# Fitting a minibinder to a putative pterin-4-alpha-carbinolamine dehydratase

Let's begin with the surface our binder covers: a helix near the start of the target's chain, the loop after it, and neighboring strands. The target is a putative pterin-4-alpha-carbinolamine dehydratase from Sphaerotilus, possibly just one domain of it.

Here is its sequence: MQHQDLLDPDALRLALAELPLWTLDTERGTLTRRLRFASFAEAFGFMAEIALHAERHDHHPEWFNVYNRVDVAWTSHDVQGVSARDVVMARLCDAAAARRLQTPAP

And here is our starting minibinder, 92 residues long: SKEIEKVRQKVIDEIEKFRKENPSIKIEYELKIDEKIPLNKLIVRFINKNDPDDEQEVNIALVPDKNGIVLVKFEGEVGGIEFPLEIEEKVQ

In silico complex, binder last:
Amino acid sequence: MQHQDLLDPDALRLALAELPLWTLDTERGTLTRRLRFASFAEAFGFMAEIALHAERHDHHPEWFNVYNRVDVAWTSHDVQGVSARDVVMARLCDAAAARRLQTPAP
Amino acid sequence: SKEIEKVRQKVIDEIEKFRKENPSIKIEYELKIDEKIPLNKLIVRFINKNDPDDEQEVNIALVPDKNGIVLVKFEGEVGGIEFPLEIEEKVQ
């Protein structure tokens, strides 16, 4: 079954080349990244920013947080895999993380 | 392809240079080929020997764009040590 949001394989390959900190699991249909922040406050601020993007895009993560660690997973249940929506959210996550992880800190 | 394998080796050479300069970091490699989405990935794990929970996994996709260019660009950090890599190669 095809869905308008389903990425064709070549587009997905190119998108993933730009997302090296994200892991694709084709069997589970997930795109995941493990983030470690300087503090709980920074981790929570990241999650709060992503939550606002999630509501705006009507696309929400599956995630886990303990203290300064956030494990984020994106998947599109309606197409049972990774869609363009997941890639958009992963890019937003990268931008939000970059602002909080600050390089070349410390 | 032989061109992609050359790029992969160039990436490995740069990572091995990093490993030699940073003996506190353990590096593990995995070549993964996904038949469902044909994607050649070199998975590299950078692990802090002094804190094994401090690790970074990088998924390097060796995919030529429409101009035949493979761009490998990422930044990683383990144990406060940054590992920036940027390699651009034209393959045919």
């Amino acid at each position: 079954m095809q869905h308008q949001d389903l990425l064709d394989p070549d587009a997905l390959r190119l998108a993933l080349a730009e997302l090296p900190l994200w892991t694709l699991d084709t069997e589970r249909g997930t795109l995941t990244r493990r983030l470690r922040f300087a503090s709980f406050a920074e981790a929570f601020g990241f999650m709060a920013e992503i939550a606002l993007h999630a509501e705006r895009h009507d696309h929400h993560p599956e995630w886990f947080n303990v203290y300064n660690r956030v494990d984020v997973a994106w998947t599109s249940h309606d197409v049972q895999g990774v869609s363009a929506r997941d890639v958009v959210m992963a890019r937003l996550c990268d931008a939000a993380a970059a602002r909080r992880l600050q390089t070349p800190a410390p | 392809s032989k061109e992609i394998e050359k790029v992969r080796q160039k990436v490995i050479d740069e990572i091995e240079k990093f490993r030699k300069e940073n003996p506190s970091i353990k590096i593990e490699y995995e070549l993964k080929i996904d038949e469902k989405i044909p994607l050649n990935k070199l998975i590299v794990r950078f692990i802090n020997k002094n804190d094994p929970d401090d690790e970074q996994e990088v998924n390097i996709a060796l995919v030529p764009d429409k101009n035949g260019i493979v761009l490998v660009k990422f930044e990683g950090e383990v144990g406060g040590i940054e590992f920036p890599l940027e390699i651009e190669e034209k393959v045919q």

Every structure and outcome we discuss is a model's prediction, plausible but never checked by measurement. Each round mutates the running best, which is the best binder so far.

## 1. Pro38→Gly + Val63→Arg

We start in two binder loops. Pro38 makes a backbone hydrogen bond to the target's Arg13, and Val63 rests against the same arginine.

In terms of predicted binding, this is a step backward from the running best. The model cannot place the variant reliably. Glycine may loosen its loop, and the new arginine may repel Arg13.

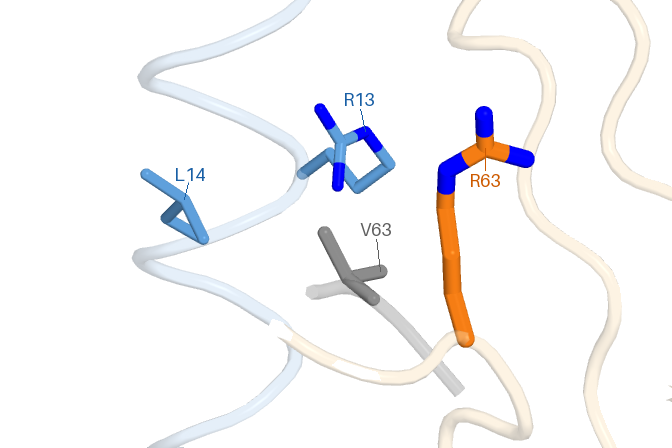
Val63→Arg near Arg13 and Leu14, with the old side chain gray, the new one orange and target residues blue. Dashes in these pictures mark polar contacts in a single prediction; the text follows the consensus of the predictions, so the two can differ.

## 2. Pro38→Ala + Asp53→Glu + Ala61→Pro

Again we change Pro38, along with Asp53, which grazes the target's Arg36, and Ala61, which lies against its Ala17.

If tested, this variant should come out behind the running best. No dependable binding position emerges. Both losing variants lack Pro38, so its rigid ring may matter, though neither isolates it.

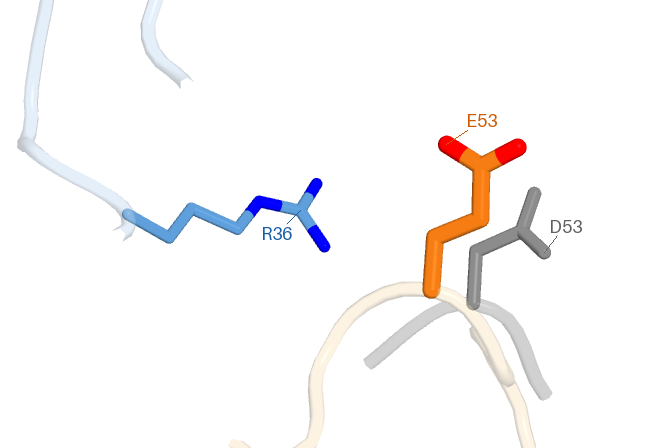
Asp53→Glu near the target's Arg36.

## 3. Asn59→Tyr + Ala61→Met + Glu75→Pro

The binder's Asn59 pairs backbone to backbone with the target's Pro20 and hydrogen-bonds to Thr23. Ala61 meets Ala17, and Glu75 brushes Leu21.

With these mutations, the binder is predicted to grip worse. Its placement becomes uncertain. Tyrosine may be too bulky here, and proline, lacking a backbone NH, could disrupt strand 4.

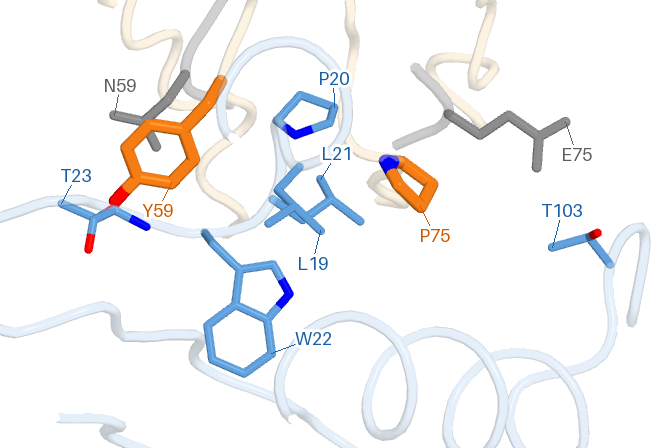
Asn59→Tyr and Glu75→Pro, laid onto the earlier pose, near target residues Leu19 through Thr23.

## 4. Asp34→Tyr + Glu57→Gln + Glu82→Asp

Now consider two hydrogen bonds: binder Asp34 to target Thr26, and binder Glu57 to target Thr23. Glu82 has no lasting contact.

On evaluation, this binder is expected to bind more weakly than the running best. The model settles on no clear arrangement. Losing the small aspartate at Thr26 is one possible cause.

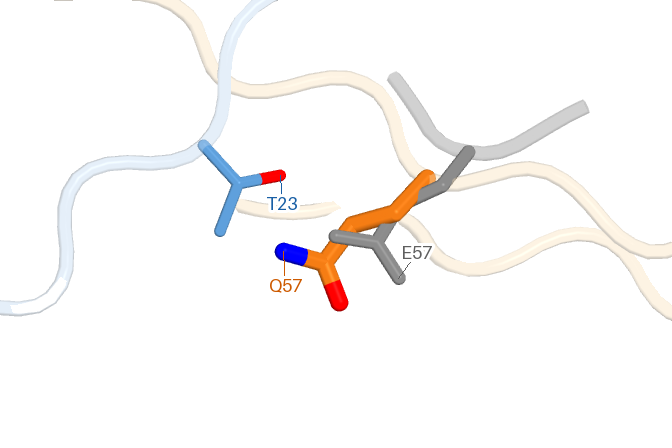
Glu57→Gln, laid onto the earlier pose, near the target's Thr23.

## 5. Gln56→Asn + Asn59→Phe

On the binder's strand 3, Gln56 skims the target's Leu21, while Asn59 bonds to Pro20 and Thr23.

Given this pair, the model expects diminished binding. Again, it cannot dock the binder with confidence. Phenylalanine's side chain offers no conventional hydrogen bonds, and both aromatic replacements suggest that position 59 prefers something compact and polar.

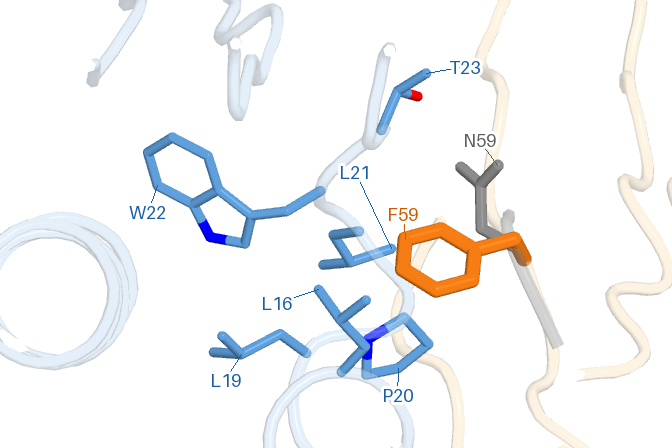
Asn59→Phe, laid onto the earlier pose, near the target's Leu16 and Leu19 through Thr23.

## 6. Pro64→Gln + Glu82→Val

Let's move outward. The binder's Pro64 only just reaches the target's Leu14, and Glu82 has no regular partner.

For predicted binding, this is neither a gain nor a loss, so the starting design stays. Neither new residue holds a contact, which may be why so little changes.

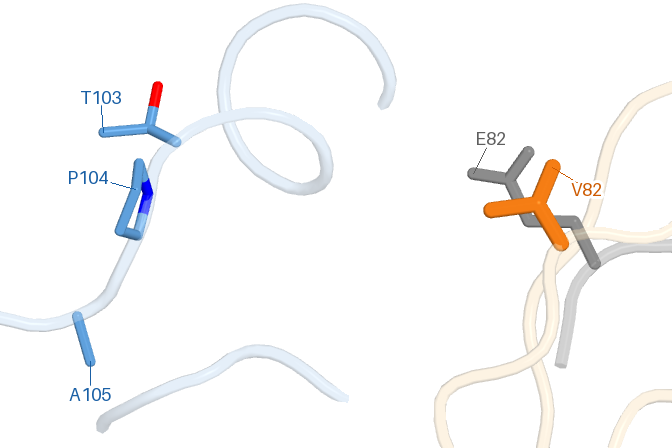
Glu82→Val near the target's Thr103, Pro104 and Ala105.

## 7. Leu62→Phe + Glu82→Phe

Neither the binder's loop residue Leu62 nor Glu82, on strand 5, touches the target consistently.

Put to the test, this variant should come out far ahead, and it becomes the running best. Neither phenylalanine makes a steady contact, but binder Val63 now also leans on target Leu14. Perhaps Phe62 repositions that loop. The contacts don't explain so large a gain, and we cannot credit either mutation alone.

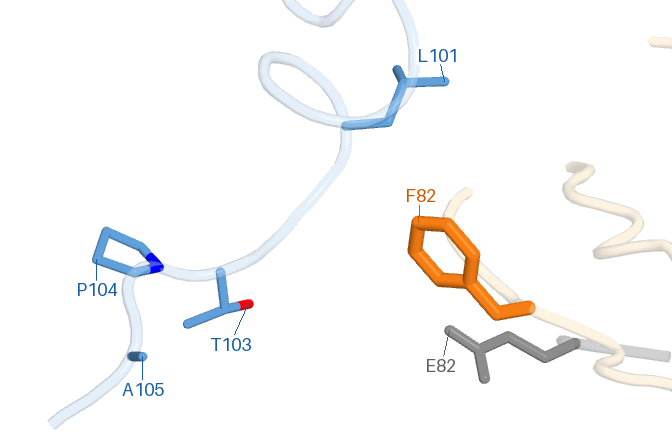
Glu82→Phe near the target's Leu101, Thr103, Pro104 and Ala105.

## 8. Gln56→Ile + Glu57→Trp

In our new running best, Gln56 sits against the target's Leu21, and Glu57 hydrogen-bonds to Thr23.

With this pair, the modelled grip is worse. Ile56 loses Leu21, while Trp57 merely grazes Pro20, Leu21, Thr23 and Arg34. The large ring apparently gives up a hydrogen bond without finding a snug fit.

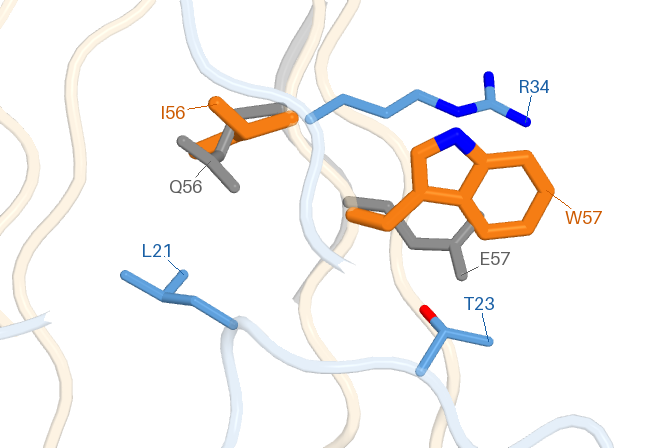
Glu57→Trp and Gln56→Ile near the target's Leu21, Thr23 and Arg34.

## 9. Asp53→Ser + Glu57→Asn + Glu75→Ala

Here the binder's Asp53 has a backbone hydrogen bond to the target's Arg36. Glu57 bonds to Thr23, and Glu75 lightly touches Leu21.

This binder is computed to bind more weakly than the running best. Ala75 settles against Leu21 and gains a backbone hydrogen bond to Thr23, but Ser53 and Asn57 lose their partners, and Val63 leaves Ala17. Asparagine may simply be too short at position 57.

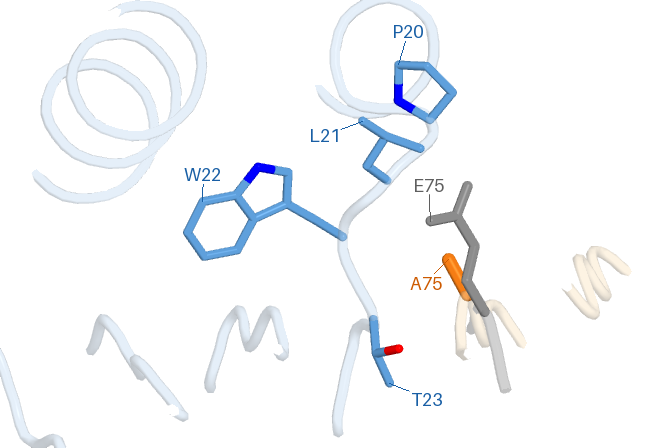
Glu75→Ala near target residues Pro20 through Thr23, with the old binder laid onto the new pose.

## 10. Ala61→Lys + Phe82→Tyr

The binder's Ala61 rests on the target's Ala17, while Phe82 still has no consistent contact.

Given these mutations, the model expects reduced binding. Lys61 reaches Leu16 and hydrogen-bonds to the backbones of Leu19 and Trp22, and Tyr82 meets Pro104. But the whole binder shifts. Its Lys41 gains a bond to Leu24, and its Leu71 and Lys73 meet Pro20. Meanwhile Glu55 loses its salt bridge to Arg34, Asp54 leaves Arg36, and Gln56 leaves Leu21. The new contacts seem not to repay those losses.

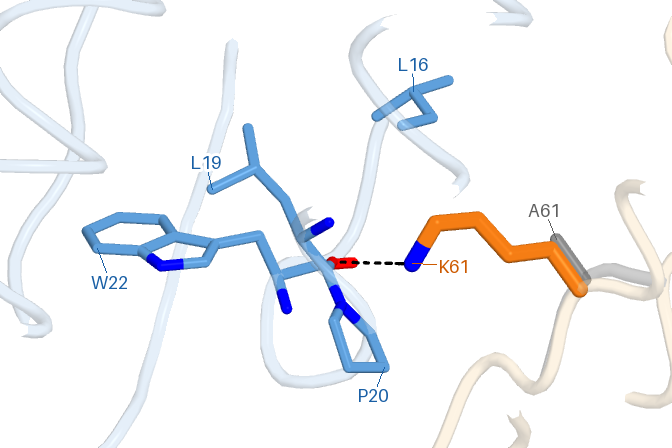
Ala61→Lys near the target's Leu16, Leu19, Pro20 and Trp22, with the old binder laid onto the new pose.

## 11. Glu57→Gln + Val63→Tyr + Lys73→Met

The binder's Val63 now nestles against Arg13, Leu14 and Ala17 on the target helix. Glu57 bonds to Thr23, and Lys73 brushes Pro20.

In terms of predicted binding, this is a large step backward. No trustworthy pose remains. Tyrosine may crowd the helix, although the other mutations could contribute.

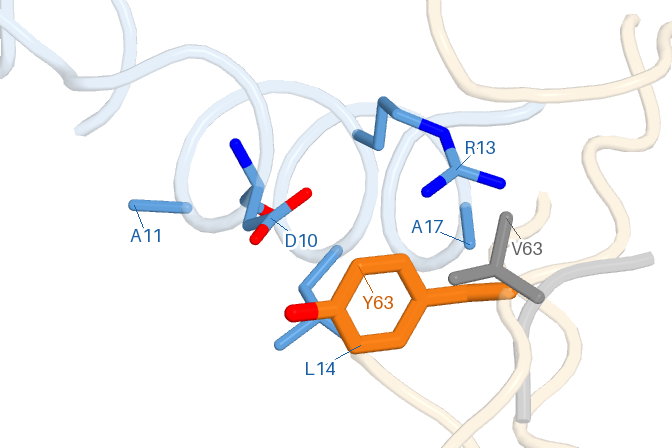
Val63→Tyr, laid onto the earlier pose, near the target's Arg13, Leu14 and Ala17.

## 12. Pro64→Ser + Phe74→His

The binder's Pro64 skims the target's Leu14, and Phe74 lies against Pro20.

If tested, this variant should fall far behind the running best. The model is unsure where it sits. Replacing Pro64 was tolerated in round 6, so suspicion falls on histidine, which is more polar and may cover the proline ring less well.

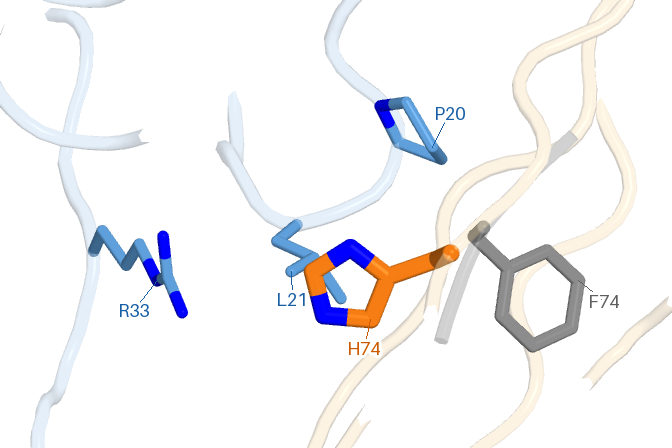
Phe74→His, laid onto the earlier pose, near the target's Pro20, Leu21 and Arg33.

## 13. Glu57→Gln + Gly76→Val + Glu88→Lys

Of these binder residues, only Glu57 has a steady contact, its hydrogen bond to the target's Thr23.

With this trio, the binder is predicted to grip better, and we carry all three forward. Gln57 lightly touches Pro20, Leu21 and Thr23, Val76 grazes Leu21, and Lys88 has no stable partner. Gln56 leaves Leu21, but binder Lys36 gains a salt bridge to Glu27, and Asn59 gains a bond to Pro20's backbone.

Valine may stiffen strand 4, though no mutation is isolated. Notice that Gln57 also appeared in two losing rounds: a mutation's companions matter.

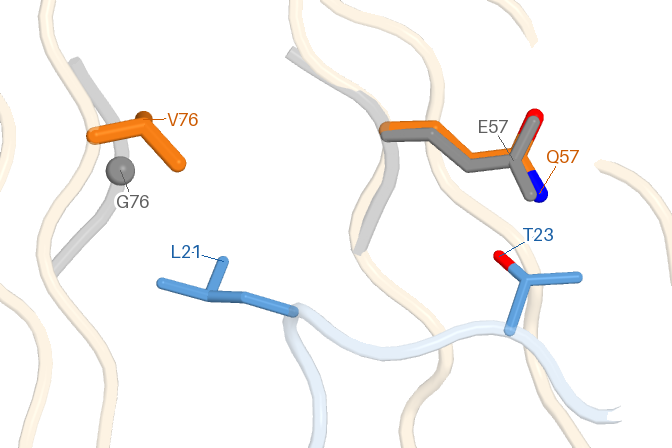
Glu57→Gln and Gly76→Val near the target's Leu21 and Thr23.

## 14. Ile15→Val + Asn59→Thr + Lys73→Arg

The binder's Asn59 now hydrogen-bonds to Thr23 and the backbones of Pro20 and Trp22. Lys73 just reaches Pro20, and Ile15, in the binder's helix, has no steady target contact.

This binder is expected to bind far more weakly than the running best. It finds no convincing position. Threonine is small and polar, but probably cannot reproduce the bonds of asparagine's amide.

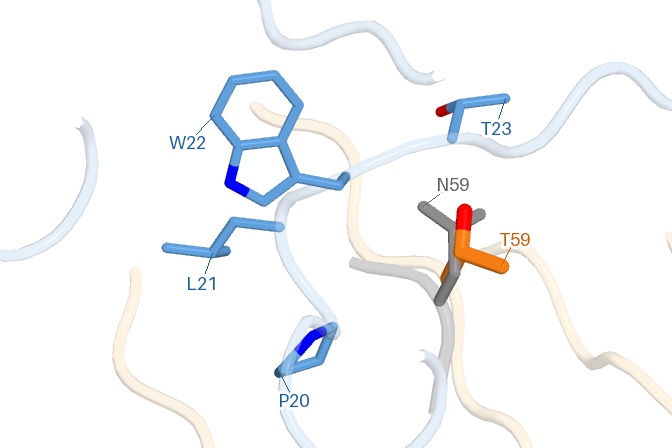
Asn59→Thr near target residues Pro20 through Thr23.

## 15. Val63→Trp + Val76→Tyr

The binder's Val63 contacts the target's Arg13, Leu14 and Ala17, while Val76 brushes Leu21.

Given this pair, the model expects greatly diminished binding. Trp63 keeps Arg13 and Leu14 but loses Ala17, and Tyr76 still only skims Leu21. Gln56 and Phe74 regain Leu21 and Pro20, respectively. However, Lys36 loses its salt bridge, and Ile37 no longer presses against Arg13 or Thr26. Bulk at position 63 plausibly disturbs the neighboring loop.

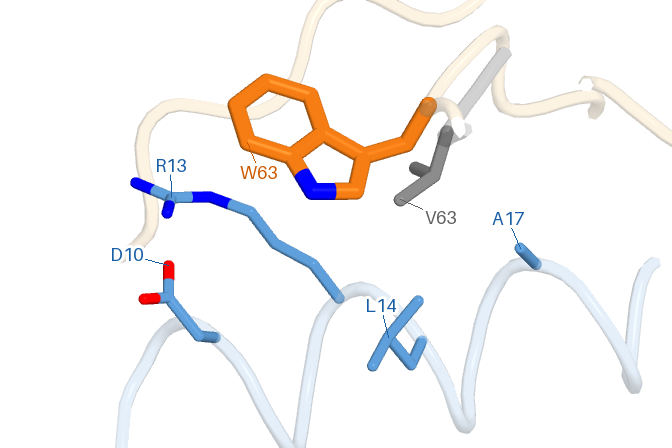
Val63→Trp near the target's Asp10, Arg13, Leu14 and Ala17.

## 16. Ala61→Pro + Glu75→Val

The binder's Ala61 sits on the target's Ala17, and Glu75 grazes Leu21.

In terms of predicted binding, this improves on the running best, and we keep both mutations. Pro61 and Val75 retain those same contacts, while Ile37, Leu39 and Val63 lose packing against Arg13, Leu16 and Ala17, respectively. So contacts don't explain the gain. Proline may steady the loop, and valine suits a strand. Pro61 also appeared in round 2's losing variant, but with different companions.

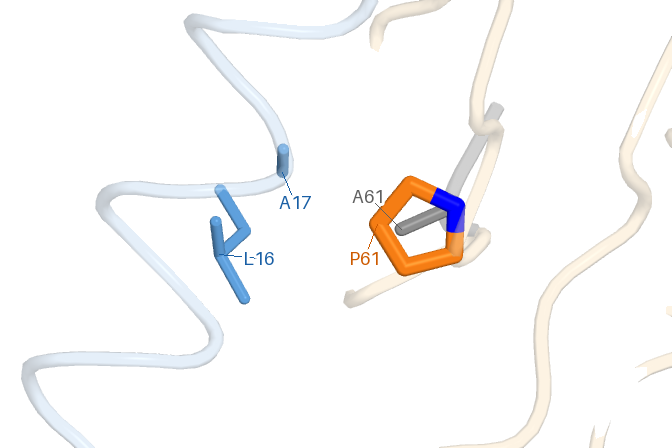
Ala61→Pro near the target's Leu16 and Ala17.

## What this target wants

Our best design overall combines rounds 7, 13 and 16. It is predicted to bind far better than the start, with a confidently modelled interface.

Here is its sequence: SKEIEKVRQKVIDEIEKFRKENPSIKIEYELKIDEKIPLNKLIVRFINKNDPDDEQQVNIPFVPDKNGIVLVKFVVEVGGIFFPLEIKEKVQ

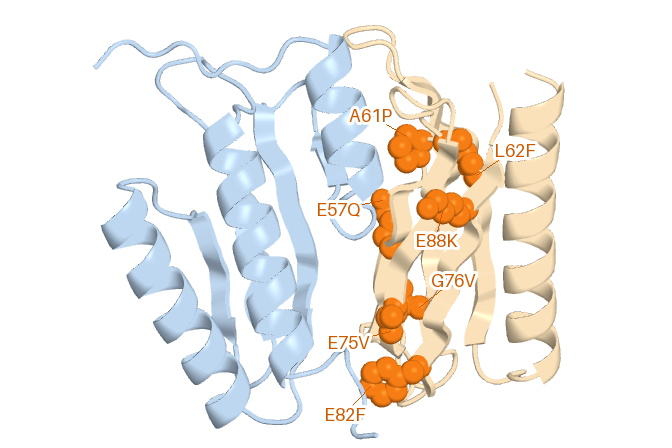
The final complex, with the target pale blue, the binder pale orange and side chains that differ from the start as orange spheres.

So what do the predictions favor? At the center, they favor asparagine at binder position 59, bonding to the target's Pro20, Trp22 and Thr23. Beside it, position 57 suits glutamine or glutamate, polar and long enough to reach Thr23.

Along the target helix, they favor compact nonpolar residues: alanine or proline at 61 against Ala17, valine at 63 against Arg13 and Leu14, and the Ile37, Pro38 and Leu39 segment around Arg13.

At the edges of the final interface, binder Asp34 bonds to Thr26, Asp51 and Asp54 form salt bridges with Arg36, and Phe82 now rests on Gln102 and Pro104. Phe62, Phe74, Val75 and Val76 seem worth keeping, perhaps for supporting the binder's shape.

The predictions disfavor replacing Asn59 or Pro38, and putting long or bulky side chains at 61 or 63. Every round combines mutations, so treat these preferences as inferences.